# A nanobody interface on a bacterial adenylate cyclase

The target is an adenylate cyclase from Hyphomicrobiales, possibly a single domain of the full protein. Its site comprises the helical residues V18 and D19 and several strand and loop segments, located below on the sequence.

## The two partners

Target sequence: MPFEIERKFLVAGDGWRVDADSGSIIRQAYLANTGKMSLRIRTRDSRATLTMKSAGMGISRLEFEYDIPLDHATALMELREGSIIEKRRHLLPWYGLTWEIDVFQGENDGLVVAEIELPHEDHGFPLPSWIGAEISGDPRYSNASLCKRPFSRWGEAPAGERVADPEM

The binder is a nanobody of 118 residues, with the starting sequence: QVQLVESGGGLVQAGGSLRLSCAASGSTFSRYDFGWYRQAPGKERELVAAIDSSGSPDYYADSVKGRFTISRDNAKNTVYLQMNSLKPEDTAVYYCAAFRRYSTPTYWGQGTQVTVSS

In silico complex, binder last:
């Protein structure tokens, strides 16, 4: 059962803060990101993990996660491709589920994303008033993509990117 | 902490109405959000309707919008689901669930059967 099912949204307000926990600092980086999978190092408080995820843009993906020593994670982060993601993750219980609200820092400052893990793809839940657009299918907001093109650079002319220009 | 007992289920012809009740006992009713869930044979349990602690409905499944109404009566410690224009696809066991914000425990009732005949 190593599948993760989640939906991801932009956050359009701060009403979640009154009910959410104080959050924990996450730092993460990618050692590999291929057409089939990604290999991620993450530290959270004093715990470090190595994670492999299948590639994809849907809400269901294959995921394997292993604890590793913190000093190994520190060393491995120096082998990263791209930038380090820095964010504070807040938890908010919601109708038997849990929102993970990530307030990004550093090169992604200004980005706030809410994720919610589901027991199955069709599981319904109320949307809070502070939820904005769903971005589950938008690859730009994946952590792996943010390591390559941080949110701070989205206002710049992207090197090599050939998506439709919104000025038209 | 919170015990939930559903009632009001039964057999009804298509196009008919039923009103489900969920009586809550134990903890402070007014601090809970509530949901009505249903599970048909061979299907996953789905959220049908939800109501927050202030008494505002904040969710209806697309399949029941305009036909079902959730409400609560804090004086009676009871949550209701008014089901109108019932269809055979509404046949399921209906469960009441209570959620307390800032807390992970979810409390469930035992369920009440609703059967809609064509």
């Amino acid at each position: 059962m190593p599948f993760e099912i989640e939906r991801k949204f932009l956050v359009a307000g701060d009403g979640w803060r009154v009910d959410a926990d104080s959050g924990s600092i996450i730092r993460q980086a990618y050692l590999a990101n291929t057409g089939k999978m990604s290999l991620r190092i993450r530290t959270r408080d004093s715990r470090a993990t190595l994670t492999m995820k299948s590639a994809g843009m849907g809400i269901s993906r294959l995921e394997f996660e292993y604890d590793i020593p913190l000093d190994h994670a520190t060393a491995l982060m120096e082998l990263r491709e791209g930038s380090i993601i820095e964010k504070r993750r807040h938890l908010l219980p919601w109708y038997g589920l849990t929102w993970e609200i990530d307030v990004f820092q550093g090169e992604n400052d200004g980005l706030v994303v809410a994720e919610i893990e589901l027991p199955h793809e069709d599981h319904g839940f109320p949307l809070p008033s502070w939820i904005g657009a769903e971005i589950s299918g938008d690859p730009r907001y994946s952590n792996a993509s943010l390591c390559k093109r941080p949110f701070s650079r989205w206002g710049e002319a992207p090197a090599g990117e050939r998506v439709a220009d919104p000025e038209m | 902490q919170v015990q939930l007992v559903e009632s009001g289920g039964g057999l009804v012809q298509a196009g008919g109405s039923l009103r489900l009740s969920c009586a809550a006992s134990g903890s402070t009713f007014s601090r809970y959000d509530f949901g009505w869930y249903r599970q048909a044979p061979g299907k996953e349990r789905e959220l049908v309707a939800a109501i927050d602690s202030s008494g505002s409905p904040d969710y209806y499944a697309d399949s029941v919008k305009g036909r079902f109404t959730i409400s609560r009566d804090n004086a009676k410690n009871t949550v209701y689901l008014q089901m109108n224009s019932l269809k055979p696809e509404d046949t399921a066991v209906y469960y009441c669930a209570a959620f307390r914000r800032y807390s992970t425990p979810t409390y469930w009732g035992q369920g009440t059967q609703v059967t809609v005949s064509s």

Numbering runs sequentially along each chain and follows no antibody scheme. All structures are computed, and every change in binding reflects a model's assessment of the predicted interface, not a measurement.

Beside the helix, the target presents strand residues L92, P93, W94 and T98, and loop residues Y95, G96, H120, G124, F125 and P126. Initially, target Y95 meets binder D33 (CDR1), A50 and D58 (CDR2) and F99 (CDR3). Binder L47 and Y59 cover target G124 to P126, framework residues E44 and R45 reach target H120, and binder R101 and Y102 engage target D19.

Each candidate is built on, and compared with, the best design so far, called the parent.

## The contacts at target D19 and Y95

According to the prediction, the R101E candidate binds far worse than the parent. Binder R101 forms a salt bridge with target D19, whereas the glutamate variant has no reliable docked position. Charge reversal probably turns an attraction into a repulsion.

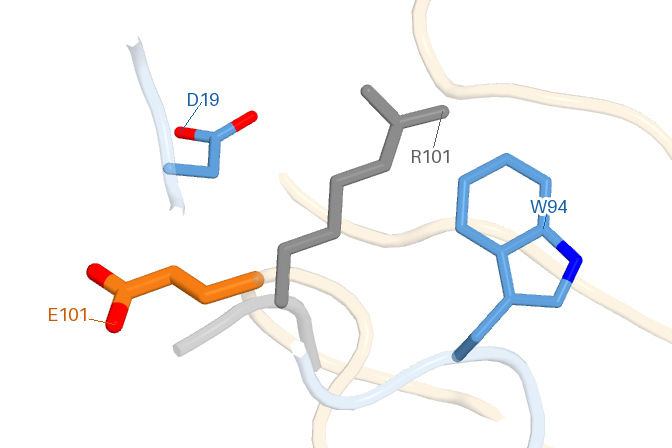
Binder R101E near target D19 and W94, with the old side chain gray, the new one orange and target residues blue. Dashes in these pictures mark polar contacts in a single prediction; the description keeps to bonds found in a majority of the models.

The pair F34Y and A50S is flagged for a large predicted loss of affinity. Binder A50 rests against target Y95, which F34 only grazes, and the model cannot place the mutant confidently. Each mutation adds a hydroxyl, which is costly to bury without a partner, but their effects cannot be separated.

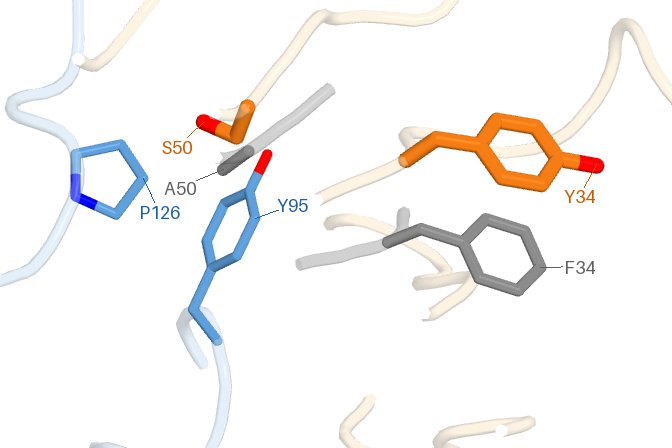
Binder A50S and F34Y with target Y95 and P126.

Next comes Y102V, predicted to give a tighter binder than the parent. The CDR3 tyrosine lies against target D19 and hydrogen-bonds to it, while valine merely brushes target P93. Binder R101 now packs against D19, so removing the ring may let the arginine settle. This candidate becomes the parent.

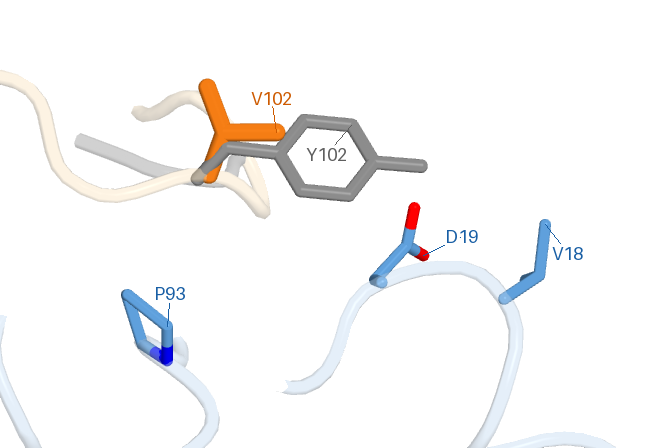
Binder Y102V with target V18, D19 and P93.

Following D52M and R101A, the binder is expected to hold the target far less tightly, and its placement becomes uncertain. Binder D52 in CDR2 has only marginal contact with target Y95, but R101 lies along target D19 and W94. Losing that long, positive side chain is the likelier cause, although it is not isolated here.

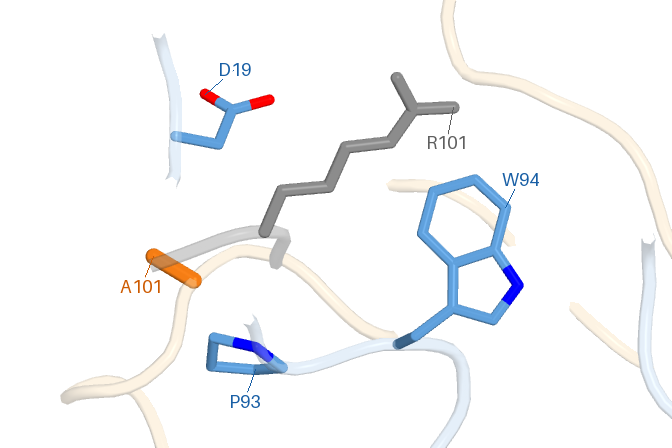
Binder R101A, laid onto the parent's pose, with target D19, P93 and W94.

## The surface around target Y95 and P126

The model predicts that the candidate carrying D33S and D52Y binds far worse than the parent, and finds no convincing complex. Binder D33 sits against target Y95, with D52 at the edge of that contact. Serine may leave a gap, or tyrosine may crowd the ring.

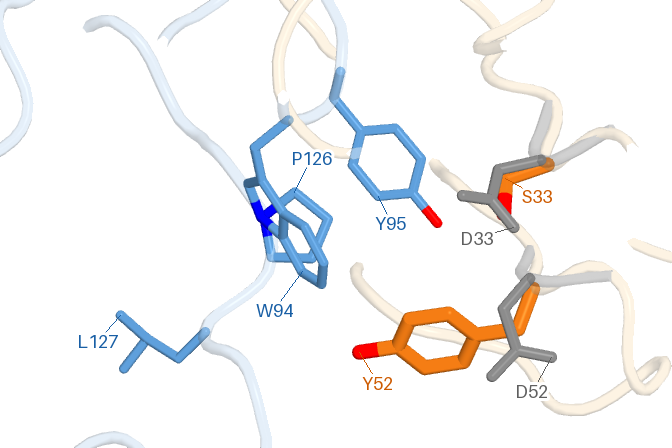
Binder D52Y and D33S, laid onto the parent's pose, with target W94, Y95, P126 and L127.

For D33E with F99Y, the prediction signals a large loss of affinity. Both binder residues contact target Y95 in the parent, and F99 also covers target G96. Although the mutations add only a methylene and a hydroxyl, no dependable pose remains, suggesting little spare room at one or both positions.

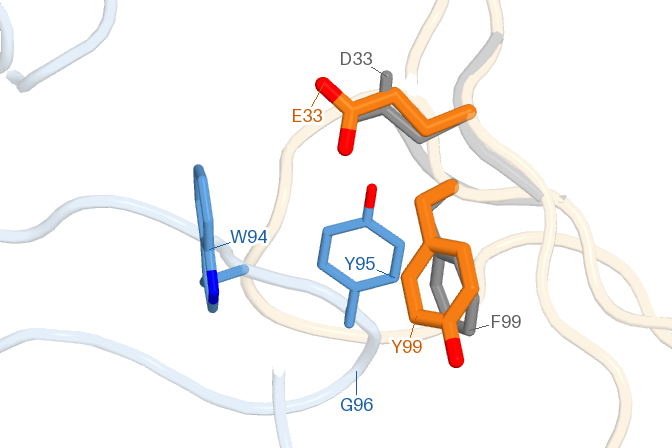
Binder F99Y and D33E, laid onto the parent's pose, with target W94, Y95 and G96.

When Y59N and T106S are evaluated together, the result is a far looser predicted binder with no settled orientation. Binder Y59 spans target G124, F125 and P126, whereas T106 in CDR3 hardly reaches target G96. Asparagine cannot supply a broad aromatic face, which plausibly accounts for the loss, though the serine may contribute.

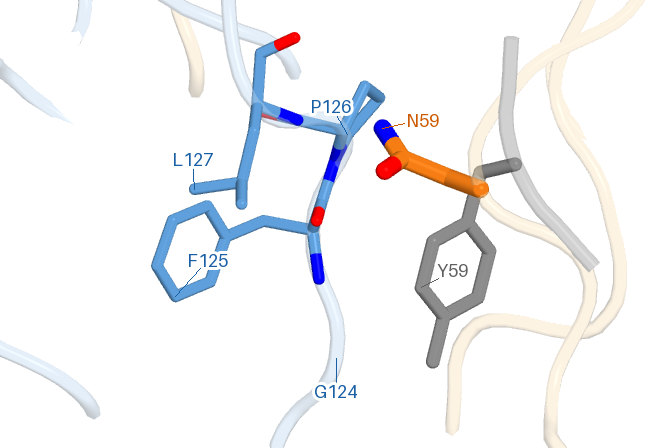
Binder Y59N, laid onto the parent's pose, with target G124, F125, P126 and L127.

## CDR2 and its neighbours

With S53R and R100D, the binder is expected to hold the target more tightly. Binder S53 has no persistent contact, but arginine reaches target D19 and forms a salt bridge. Binder position 100 skims target P93 before and after, and E44 loses its contact with target H120. The new bridge is the likeliest explanation, though neither mutation is tested alone. Both are carried forward.

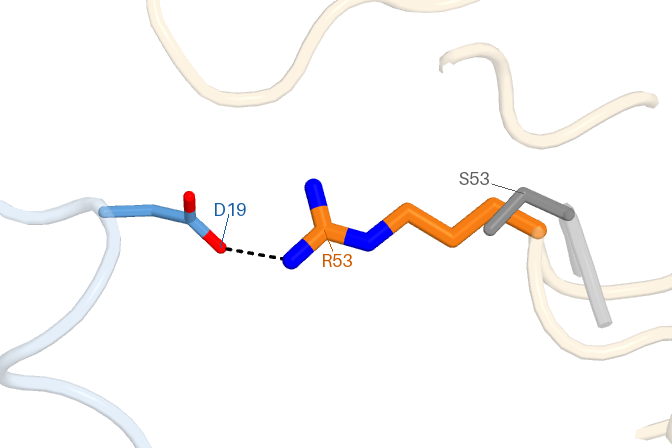
Binder S53R with target D19.

By prediction, the A50L and D52T candidate binds far worse than the parent. Leucine still contacts target Y95, threonine loses the faint contact of D52, and the nanobody shifts. Binder E44, L47 and S103 gain contacts with target P119, Y95 and W94, respectively. However, target Y95 loses its packing with binder D33 and its hydrogen bond to D58, and the R53 salt bridge breaks. The bulkier leucine may push the partners out of register.

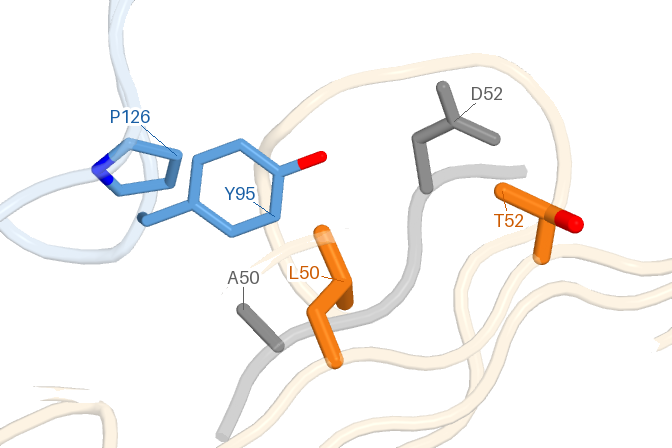
Binder A50L and D52T with target Y95 and P126.

The combination of R53T and V102Y raises a flag for a large predicted drop in affinity. It removes the salt bridge from binder R53 to target D19 and restores the tyrosine where valine lightly touches target P93. The model has no confident placement for it. Both mutations undo features of earlier gains, so either could be responsible.

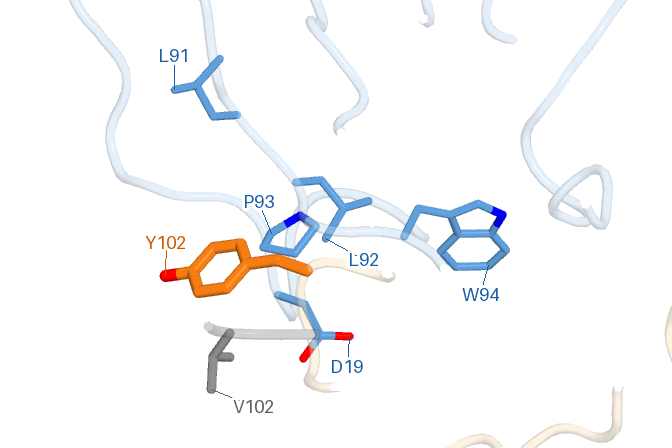
Binder V102Y, laid onto the parent's pose, with target D19, L91, L92, P93 and W94.

Evaluated alone, D33F yields a far weaker predicted binder than the parent. The binder's aspartate rests on target Y95, but with phenylalanine no reliable complex emerges. An aromatic partner might seem suited to a tyrosine, yet serine, glutamate and phenylalanine all appear in poor candidates. The position may need both the size and the polarity of aspartate.

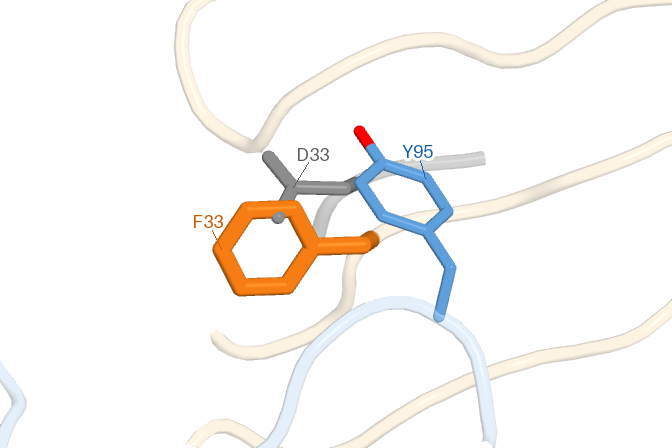
Binder D33F with target Y95.

## CDR3 and the flanking positions

After V102R and P105K, the binder is predicted to bind more tightly. Where valine only brushes target P93, arginine packs against target D19, forms a salt bridge with it and hydrogen-bonds to the backbone of target V18. Binder position 105 has no steady contact as proline or lysine. The contacts thus point to the arginine, whose reach and charge suit this acidic spot, although an indirect effect of the lysine remains possible. This candidate is the new parent.

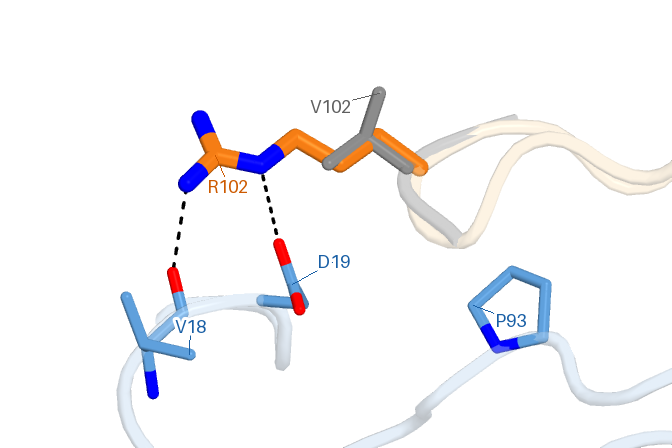
Binder V102R with target V18, D19 and P93.

The prediction has the F99I and R101K candidate binding far worse than the parent, with no trustworthy pose. Binder F99 covers target Y95 and G96, while R101 bridges to target D19 and lies against W94. Retaining hydrophobicity and charge is not enough, perhaps because the flat ring, the flat guanidinium group or both are needed.

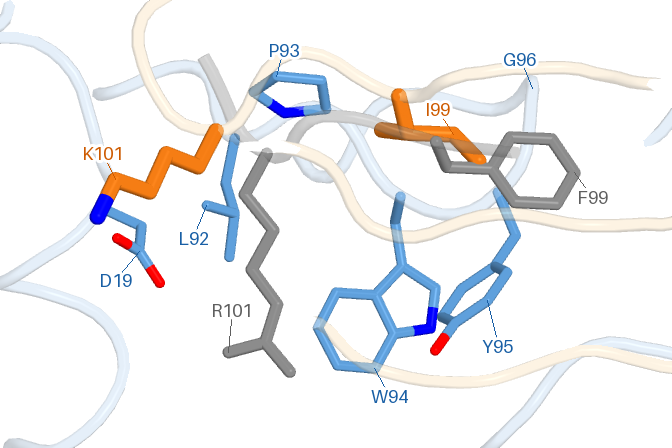
Binder R101K and F99I with target D19, L92, P93, W94, Y95 and G96.

For D58I with R102I, the model signals a loss of affinity. Binder I58 packs on target Y95 and P126 but lacks the aspartate's hydrogen bond to Y95, and I102 gives up the arginine's contacts with target V18 and D19. Binder R101 also leaves target W94. A new hydrogen bond from binder Y37 to the Y95 backbone, and packing of binder T104 on target P93, apparently do not compensate.

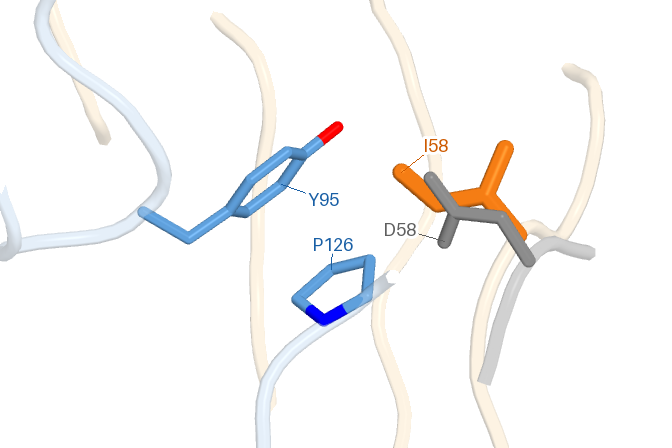
Binder D58I with target Y95 and P126.

The candidate combining F99L and R102Q is a far looser predicted binder, and its docking is uncertain. Leucine removes the binder's ring over target Y95 and G96, while neutral glutamine cannot form a salt bridge with target D19. Since an earlier parent docks with valine at 102, suspicion falls mainly on F99L.

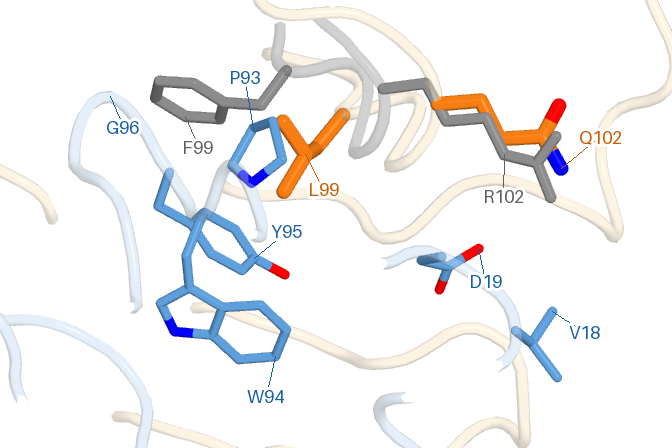
Binder F99L and R102Q with target V18, D19, P93, W94, Y95 and G96.

Following F34H and D100G, the binder is expected to bind less tightly. The two binder positions keep their marginal contacts with target Y95 and P93, respectively. Elsewhere, binder T104 gains packing on P93 and R101 loses it on target W94. The mutated residues' own contacts do not explain the loss, although glycine may loosen CDR3.

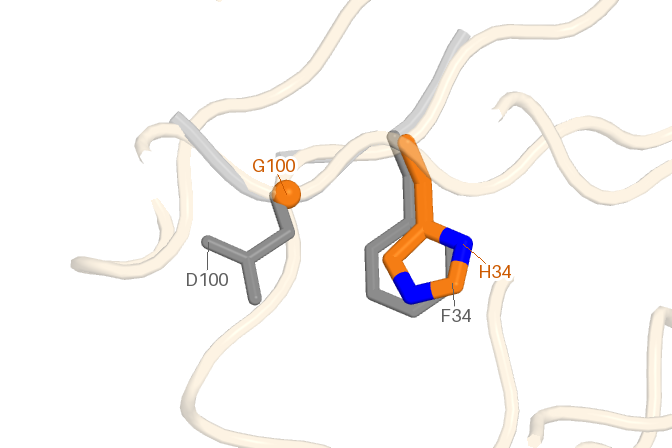
Binder F34H and D100G, with no target residue close enough to be drawn.

## What the target wants from a binder

The best design is the candidate that introduces V102R and P105K. It differs from the start by S53R, R100D, Y102R and P105K, and is predicted to bind far better, through a confidently modelled interface.

Final sequence: QVQLVESGGGLVQAGGSLRLSCAASGSTFSRYDFGWYRQAPGKERELVAAIDRSGSPDYYADSVKGRFTISRDNAKNTVYLQMNSLKPEDTAVYYCAAFDRRSTKTYWGQGTQVTVSS

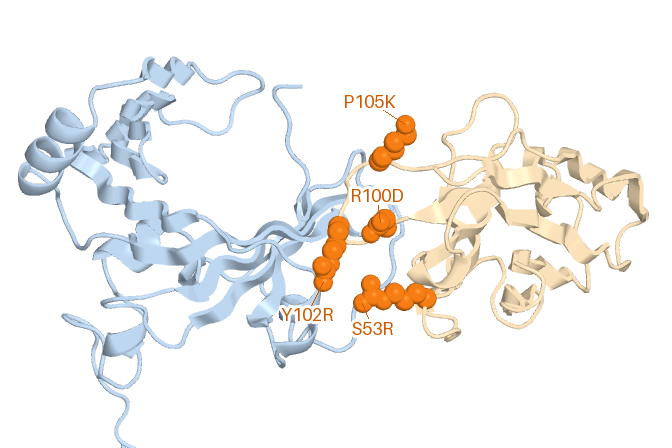
The final complex, with the target pale blue, the binder pale orange and side chains that differ from the start as orange spheres.

The predictions favor positive charge around target D19, supplied by binder arginines at 53, 101 and 102. R101 also packs on target W94, and R102 reaches the backbone of target V18. Around target Y95 they favor a close fit from the binder: aspartate at 33, a small alanine at 50, a hydrogen-bonding aspartate at 58 and phenylalanine at 99. Binder Y59 provides an aromatic face for target G124 to P126, assisted by L47.

They disfavor reversing the charge at binder 101 and placing a bulky ring at 33. On the weaker evidence of paired mutations, they also argue against enlarging A50, replacing the rings at 59 and 99 with smaller side chains, and exchanging the polar contacts at 58 and 102 for hydrophobic ones.